Student: The target is a large polyvalent protein-associated domain-containing protein from Spirosomataceae, possibly just one domain: MELSLLRRLARERVKQDLVLPNVGIYREELGAEIRFNMAGVKECINQPFDPYREKILLLIDGLEEALLNATYVGFTSQQNHNRQHVVGYHFFETRIGGKTAYFNVQLTVQNQNYLYSITESIRWETLEQKNT

The starting binder is an antibody Fv: VH: EVKLHQSGAELVNPGASVKISCKAPGYTSKHDLYEWVKQRPGHGLEWIGEIFPHYGIINYNEKFKDKATFTADTSSNTAYMQLSSLTSDDSAVYYCAKDFFEYWGQGTTVTVSS VL: DIELTQSPSSMYASLGERVTITCKASQDIDKYLNWFQQKPGKSPKTLIYHTNILADGVPSRFSGSGSGQDYSLIISSLEFEDMGIYYCLQDKELPLTFGGGTKLELK

The two are predicted to dock like this:
Amino acid sequence: MELSLLRRLARERVKQDLVLPNVGIYREELGAEIRFNMAGVKECINQPFDPYREKILLLIDGLEEALLNATYVGFTSQQNHNRQHVVGYHFFETRIGGKTAYFNVQLTVQNQNYLYSITESIRWETLEQKNT
Amino acid sequence: EVKLHQSGAELVNPGASVKISCKAPGYTSKHDLYEWVKQRPGHGLEWIGEIFPHYGIINYNEKFKDKATFTADTSSNTAYMQLSSLTSDDSAVYYCAKDFFEYWGQGTTVTVSS
Amino acid sequence: DIELTQSPSSMYASLGERVTITCKASQDIDKYLNWFQQKPGKSPKTLIYHTNILADGVPSRFSGSGSGQDYSLIISSLEFEDMGIYYCLQDKELPLTFGGGTKLELK
């Protein structure tokens, strides 16, 4: 019940505040802005995550600040032939509900960066620009 | 069971406006969401739109964009829908619902005289 | 707009019978499908959120399933109080749209 309400609010809030006005969050490590689209919003909402409620609350309030303050971790190239529009993914470390989490930022062939998902873990062995 | 209380039935002339209230019991929340739904005999349910009062987010069904106006008063935990330029097609039962349809009002019958 | 087509539009069923009501969307709605019950003279009541999550106080004889464009509401053993009209609603995208309803009557 509450989660259905919160998912609805997160989707609408991010759409109206970030997607429709084409808001960008600048990151020096990228030399570019992280932007938002509805595909990434839906993926962030739909992926399993622990703690899930706190992830959804982050999407409602504080997403922009968390992206601005996240620590860059590195980049992995996309090797899936079914995703030819994707160059790879940048990862930024953050904390959600007291646990470590990662923003997964998709880099497209048009050289655009979009928040794609929020994950509990990353595959450290695949990073090309590891930041330890 | 928690119920929303809607204002009473309205009998109005064509071209008039009505304002339907929807009062929720209990506390306000920054996550409050009110939905508005129209039901005519033989037409089932139609979504008119919604309001998230705290965030100031309002979404109208395009079909009702020039017909309905949503407001809310968070201090009284009350949402409002104003229907304007009424015609016979606006005669219906109107429902409010809260928190993505978790709670429903009793309905408000609007009858537009011919 | 996403259209929802419910089947059947009306039906009769006996007490204790398993009842299945379907809702077909005009496009993939990714499990953003909800079910409501409206008894004669009453407001609608939410039964199921997001394909298969029962609302508070809804009896366990109600369940939902589906994916993509095809969704179902199931009543495992029909009871007298289950009479009324059932609606599906999609919240994948705006405007939110309801199905046309399924009237369920006891034999």
């Amino acid at each position: 019940m509450e989660l259905s309400l919160l998912r609805r609010l997160a989707r609408e809030r991010v759409k109206q505040d970030l997607v429709l006005p084409n808001v960008g969050i600048y990151r020096e490590e990228l030399g570019a802005e992280i932007r938002f689209n509805m595909a990434g919003v839906k993926e962030c909402i739909n992926q399993p995550f622990d703690p899930y409620r706190e992830k959804i609350l982050l999407l409602i309030d504080g997403l922009e600040e968390a992206l601005l303050n996240a620590t860059y971790v590195g980049f992995t190239s996309q090797q899936n032939h079914n995703r030819q529009h994707v160059v790879g993914y940048h990862f930024f470390e953050t904390r959600i509900g007291g646990k470590t989490a990662y923003f997964n930022v998709q880099l497209t062939v048009q050289n655009q960066n979009y928040l794609y998902s929020i994950t509990e873990s990353i595959r450290w062995e695949t990073l090309e620009q590891k930041n330890t | 069971e928690v119920k929303l209380h809607q204002s009473g039935a309205e009998l109005v002339n064509p071209g008039a406006s009505v304002k339907i209230s929807c009062k929720a019991p209990g506390y306000t929340s920054k996550h409050d969401l009110y939905e508005w739904v129209k039901q005519r005999p033989g037409h089932g349910l139609e979504w008119i739109g919604e309001i998230f009062p705290h965030y100031g987010i309002i979404n109208y069904n395009e079909k009702f964009k020039d017909k309905a106006t949503f407001t809310a008063d968070t201090s009284s935990n009350t949402a409002y829908m104003q229907l304007s330029s009424l015609t016979s097609d606006d005669s219906a039962v109107y429902y409010c619902a809260k928190d993505f349809f978790e709670y429903w009002g009793q309905g408000t019958t609007v009858t537009v005289s011919s | 707009d996403i259209e929802l087509t419910q089947s059947p539009s009306s039906m009769y069923a006996s007490l204790g019978e398993r009842v299945t009501i379907t809702c077909k969307a005009s496009q993939d709605i990714d499990k953003y499908l909800n079910w409501f019950q409206q008894k004669p003279g009453k407001s609608p009541k939410t039964l199921i959120y997001h394909t298969n999550i029962l609302a508070d106080g809804v009896p366990s004889r109600f369940s939902g399933s589906g994916s993509g464009q095809d969704y179902s509401l199931i009543i495992s053993s029909l009871e007298f109080e289950d009479m009324g009209i059932y609606y599906c609603l999609q919240d994948k995208e705006l405007p939110l749209t309801f199905g046309g309803g399924t009237k369920l009557e006891l034999k």

How does it sit?

Tutor: Mostly against the target's N-terminal helix. Numbering runs sequentially along the heavy chain (HC) and light chain (LC). HC side chains cover the target's Leu5, Leu6 and Leu9, while HC Glu50, LC Asp91 and HC Lys30 form salt bridges with its Arg8, Arg11 and Asp61, respectively. All structures and binding effects here are computed estimates, not measurements.

Student: How does HC p.Asp99Asn stack up against the starting design?

Tutor: It is predicted to come out ahead, and becomes the best design so far. Both side chains rest on target Leu5 from CDR-H3, and a neutral amide probably costs less to bury beside leucine than a charged carboxylate.

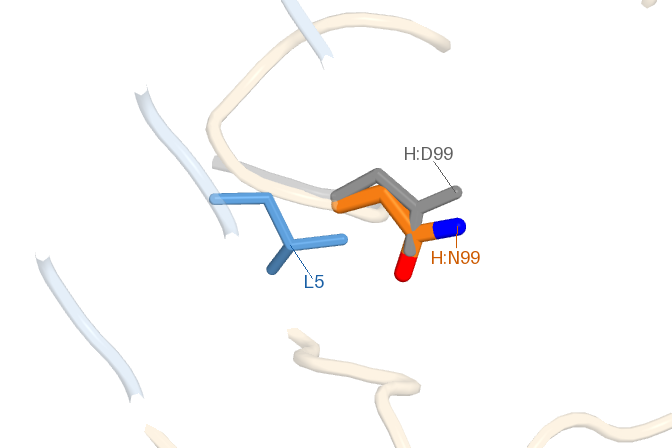
HC p.Asp99Asn beside target Leu5, with the old side chain gray, the new one orange and the target blue. Each close-up shows one of several predicted models, with close polar atoms joined by dashes; the description keeps to bonds found in a majority of the models.

Student: Does LC p.Lys92Arg with LC p.Leu94Asp retain, exceed or fall short of that binding?

Tutor: It exceeds it in the prediction, and both are kept. In CDR-L3, Leu94 only grazes the target, whereas Asp94 forms salt bridges with target Arg8 and Arg11, despite the nearby negative Glu12. Position 92 stays marginal. The charge pairing is the likelier cause, though the substitutions are not separated.

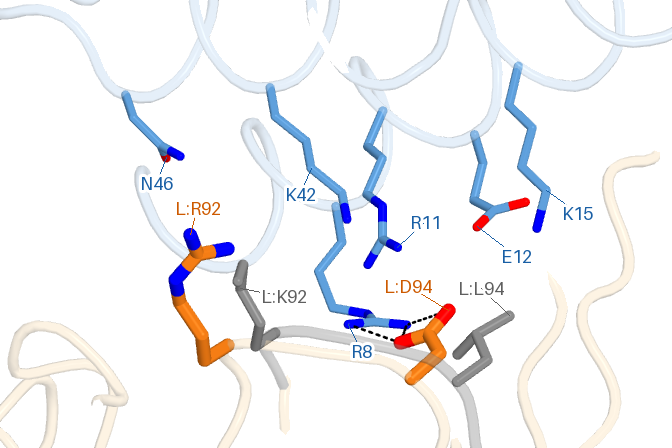
LC p.Leu94Asp and p.Lys92Arg with target Arg8, Arg11, Glu12, Lys15, Lys42 and Asn46.

Student: How does HC p.Phe100Ser with LC p.Tyr32Phe compare in affinity with the best design so far?

Tutor: Its predicted affinity falls short, so neither stays. HC Phe100 lies against target Ser4 and Arg8, but serine reaches only Ser4. Without its hydroxyl, LC position 32 loses a hydrogen bond to target Asn46, and it slackens against Arg7. Either loss could matter.

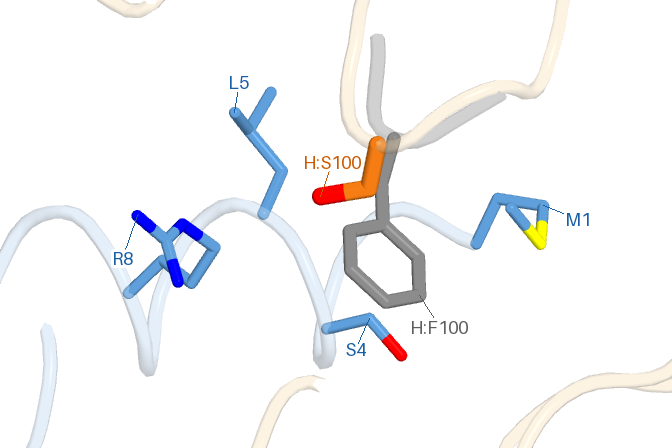
HC p.Phe100Ser with target Met1, Ser4, Leu5 and Arg8.

Student: Tell me whether HC p.Phe100Arg with LC p.Leu96Met affects binding.

Tutor: It seems to: predicted binding improves, and both carry forward. HC Arg100 keeps phenylalanine's contacts, adds target Leu5 and hydrogen-bonds to Ser4. Its long chain and polar tip may offset the positive charge of target Arg8 nearby. LC Met96 touches Arg8 as leucine does, and its share of the gain is unknown.

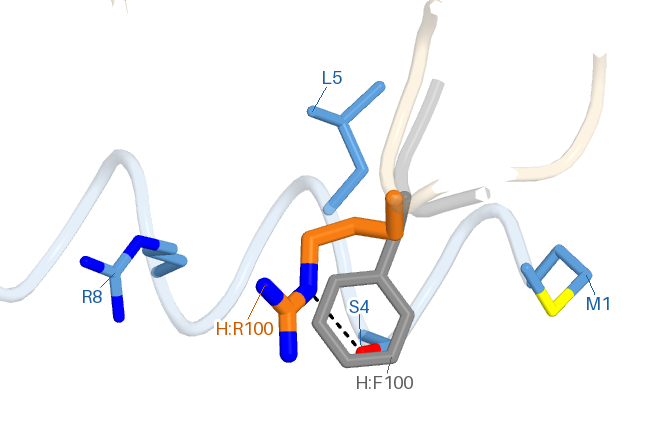
HC p.Phe100Arg with target Met1, Ser4, Leu5 and Arg8.

Student: Where do HC p.Tyr55Phe, p.Asn59Lys and p.Glu102Leu together stand against the best design so far?

Tutor: Far behind in the prediction, and all are dropped. Beforehand, HC Tyr55 lies against target Leu9, Arg13 and Ile60 and hydrogen-bonds to Asp61, HC Asn59 hydrogen-bonds to target Glu12, and HC Glu102 touches target Met1. Phenylalanine cannot make that Asp61 bond, but the variant has no reliable placement, so the cause stays open.

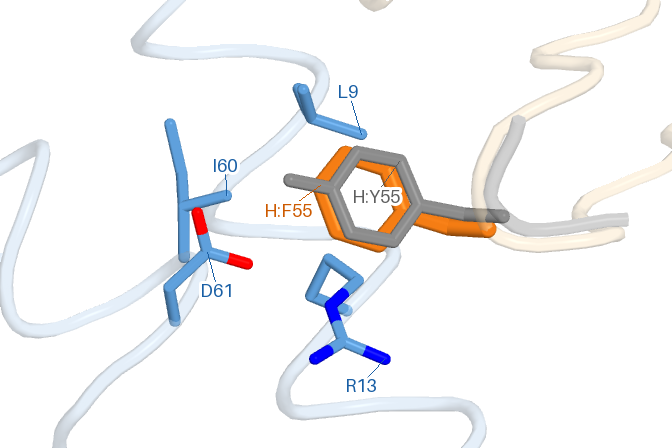
HC p.Tyr55Phe, laid onto the earlier design's pose, with target Leu9, Arg13, Ile60 and Asp61.

Student: Does the next round, HC p.Ile57Leu, HC p.Glu102Gln and LC p.Arg92Lys, keep, exceed or fall short of the best binding so far?

Tutor: It is expected to exceed it, and all three stay. HC Leu57 keeps isoleucine's contacts with target Arg13 and Gln16 but leaves Glu12, while the neighboring HC Ile58 backbone gains a hydrogen bond to Gln16. HC Gln102 still touches target Met1, now without a charge. LC position 92 reverts to lysine and no longer sits near target Lys42, perhaps easing repulsion. No single substitution can take the credit.

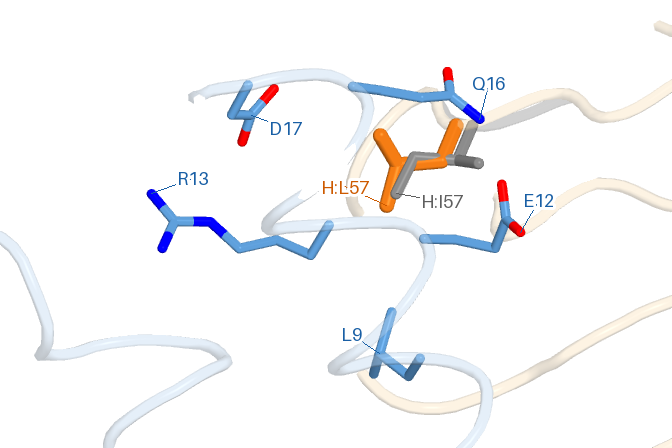
HC p.Ile57Leu with target Leu9, Glu12, Arg13, Gln16 and Asp17.

Student: How does affinity compare with HC p.Arg100Ser and LC p.Asp94Leu?

Tutor: It is predicted to fall far short, so both are discarded. HC Ser100 only brushes target Met1 and Leu5, losing arginine's hold on Ser4 and Arg8. LC Leu94 cannot form the salt bridges to target Arg8 and Arg11. Two neighboring grips on the helix loosen at once.

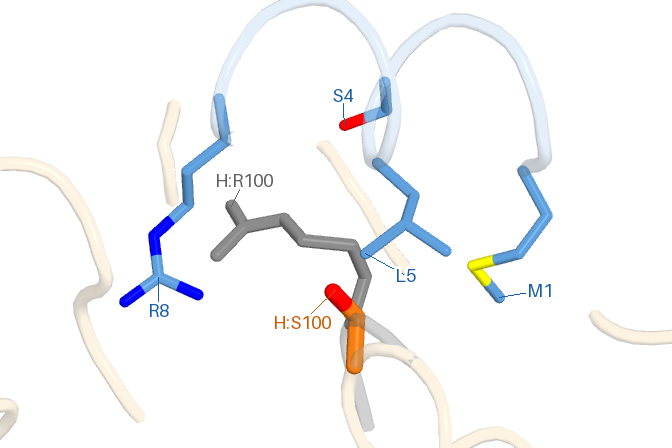
HC p.Arg100Ser with target Met1, Ser4, Leu5 and Arg8.

Student: Does LC p.Lys92Gln with LC p.Asp94Tyr affect binding?

Tutor: Apparently so: modelled binding weakens greatly, and neither is kept. The variant cannot be placed with confidence. LC Lys92 has no stable target contact to lose, so I suspect position 94, where a bulky neutral ring replaces the acid pairing with target Arg8 and Arg11.

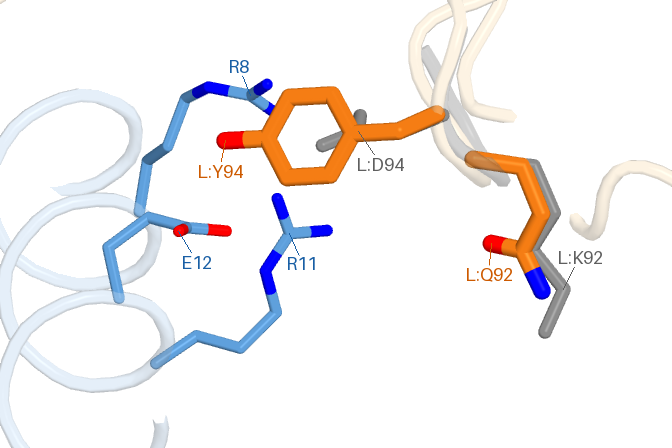
LC p.Asp94Tyr and p.Lys92Gln, laid onto the earlier design's pose, with target Arg8, Arg11 and Glu12.

Student: How does HC p.Asn99Arg stack up?

Tutor: Far behind the best design so far in predicted binding, so asparagine stays. It rests on target Leu5, whereas arginine just skims Leu5 and Met1. Since asparagine also beats aspartate, this spot appears to prefer a compact, uncharged side chain.

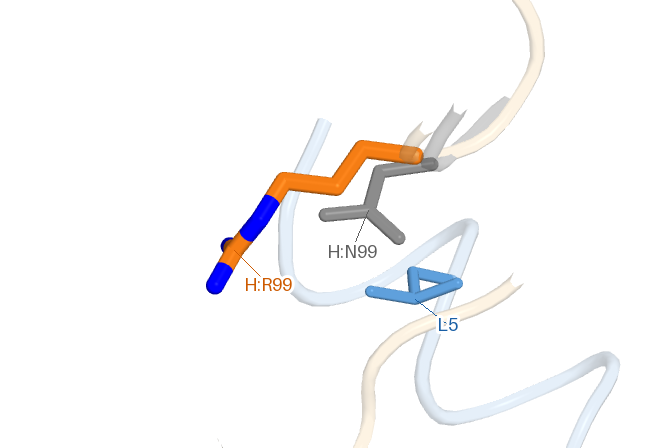
HC p.Asn99Arg beside target Leu5.

Student: Is binding retained, exceeded or reduced with HC p.Tyr55Gly and p.Gln102Ile?

Tutor: Greatly reduced in the prediction, and both are dropped. Glycine gives up HC Tyr55's contacts with target Leu9 and Ile60 and its hydrogen bond to Asp61. The salt bridge from HC Lys30 to Asp61 goes too. HC Ile102 still touches target Met1, making the missing tyrosine the likelier cause.

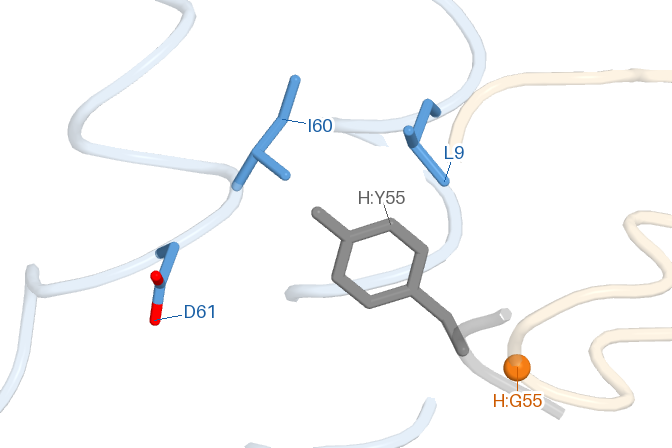
HC p.Tyr55Gly with target Leu9, Ile60 and Asp61.

Student: How does HC p.Glu50Met compare in affinity?

Tutor: It is computed to fall far short, so glutamate stays. Methionine lies against target Arg8 and Glu12 but cannot keep the salt bridge to Arg8. That pairing seems worth more than relieving the repulsion between HC Glu50 and target Glu12.

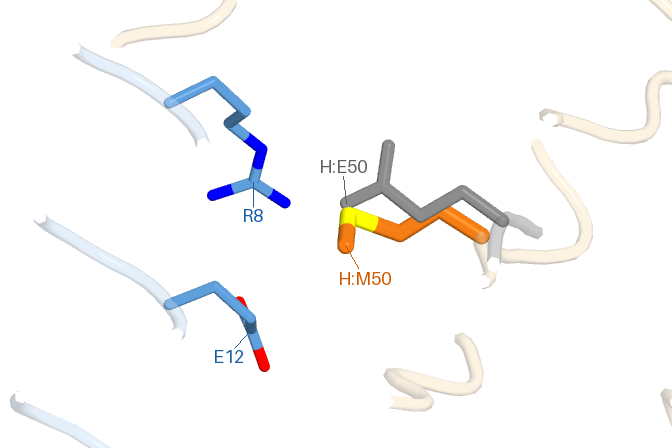
HC p.Glu50Met with target Arg8 and Glu12.

Student: Tell me whether LC p.Tyr49Ser with LC p.Asp94Asn changes binding.

Tutor: It seems to: predicted binding weakens sharply, and neither carries forward. LC Tyr49, a framework residue, covers target Met1 and hydrogen-bonds to its backbone, while serine hardly reaches it. LC Asn94 offers one hydrogen bond to target Arg8 in place of salt bridges to both arginines. Either change may contribute.

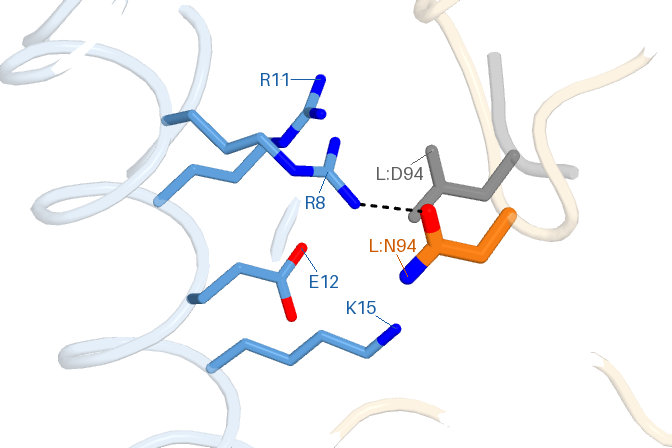
LC p.Asp94Asn with target Arg8, Arg11, Glu12 and Lys15.

Student: How does HC p.Glu50Gly with HC p.Arg100Thr stack up?

Tutor: Behind in the prediction, so the best design so far stands. HC Gly50 loses contact with the target. HC Thr100 touches target Ser4 and Leu5 but loses the Ser4 hydrogen bond and the Arg8 contact. Target Arg8 also parts from LC Asp94 and pairs with HC Glu35 instead, which might explain why the setback is milder than with methionine at HC position 50.

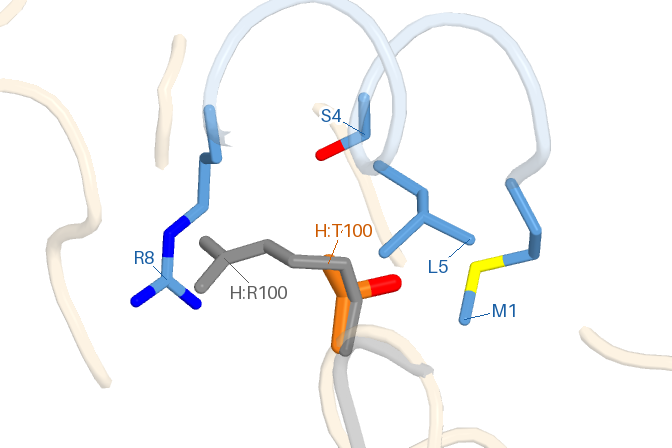
HC p.Arg100Thr with target Met1, Ser4, Leu5 and Arg8.

Student: Does HC p.Leu33Val retain, exceed or fall short of the best binding so far?

Tutor: It is predicted to fall short, so leucine stays. Both touch target Leu5 from CDR-H1, so the contacts do not explain the drop. The shorter valine may fill the space less snugly.

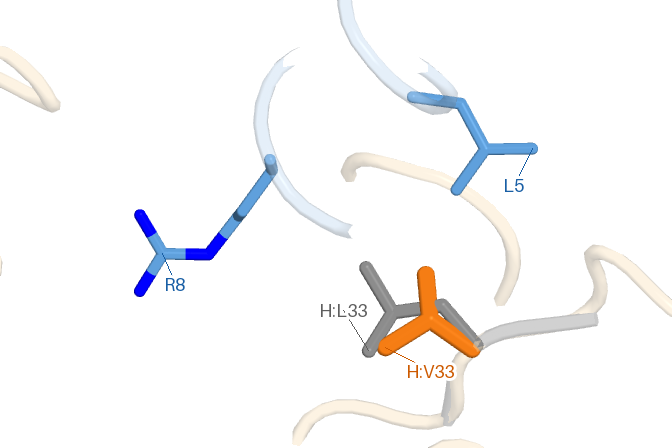
HC p.Leu33Val with target Leu5 and Arg8.

Student: Which design is best overall?

Tutor: The one from round six: VH: EVKLHQSGAELVNPGASVKISCKAPGYTSKHDLYEWVKQRPGHGLEWIGEIFPHYGLINYNEKFKDKATFTADTSSNTAYMQLSSLTSDDSAVYYCAKNRFQYWGQGTTVTVSS VL: DIELTQSPSSMYASLGERVTITCKASQDIDKYLNWFQQKPGKSPKTLIYHTNILADGVPSRFSGSGSGQDYSLIISSLEFEDMGIYYCLQDKEDPMTFGGGTKLELK

It carries HC p.Ile57Leu, p.Asp99Asn, p.Phe100Arg and p.Glu102Gln, plus LC p.Leu94Asp and p.Leu96Met. Its interface is confidently modelled, and it is predicted to bind far better than the start.

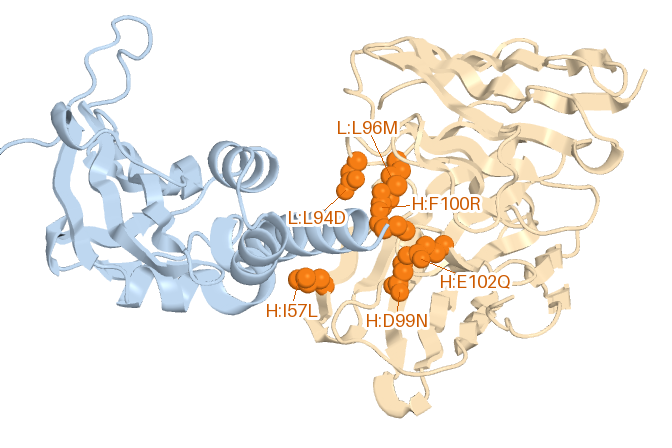
The final complex, with the target pale blue, the binder pale orange and side chains that differ from the start as orange spheres.

Student: What does this target want from a binder?

Tutor: The predictions favor acids at HC position 50 and LC position 94, facing the target's Arg8 and Arg11. Beside target Leu5, they favor leucine at HC 33 and a compact neutral amide at HC 99, with single substitutions supporting both choices and the acid at HC 50.

From combined substitutions, and so less certainly, they favor a long arginine at HC 100 reaching target Ser4, and tyrosines at HC 55 for target Leu9, Ile60 and Asp61, at LC 32 for target Arg7, and at LC 49 for target Met1. They weigh against neutralizing either acid, charging HC 99, shortening HC 33 or 100, and giving up those tyrosines.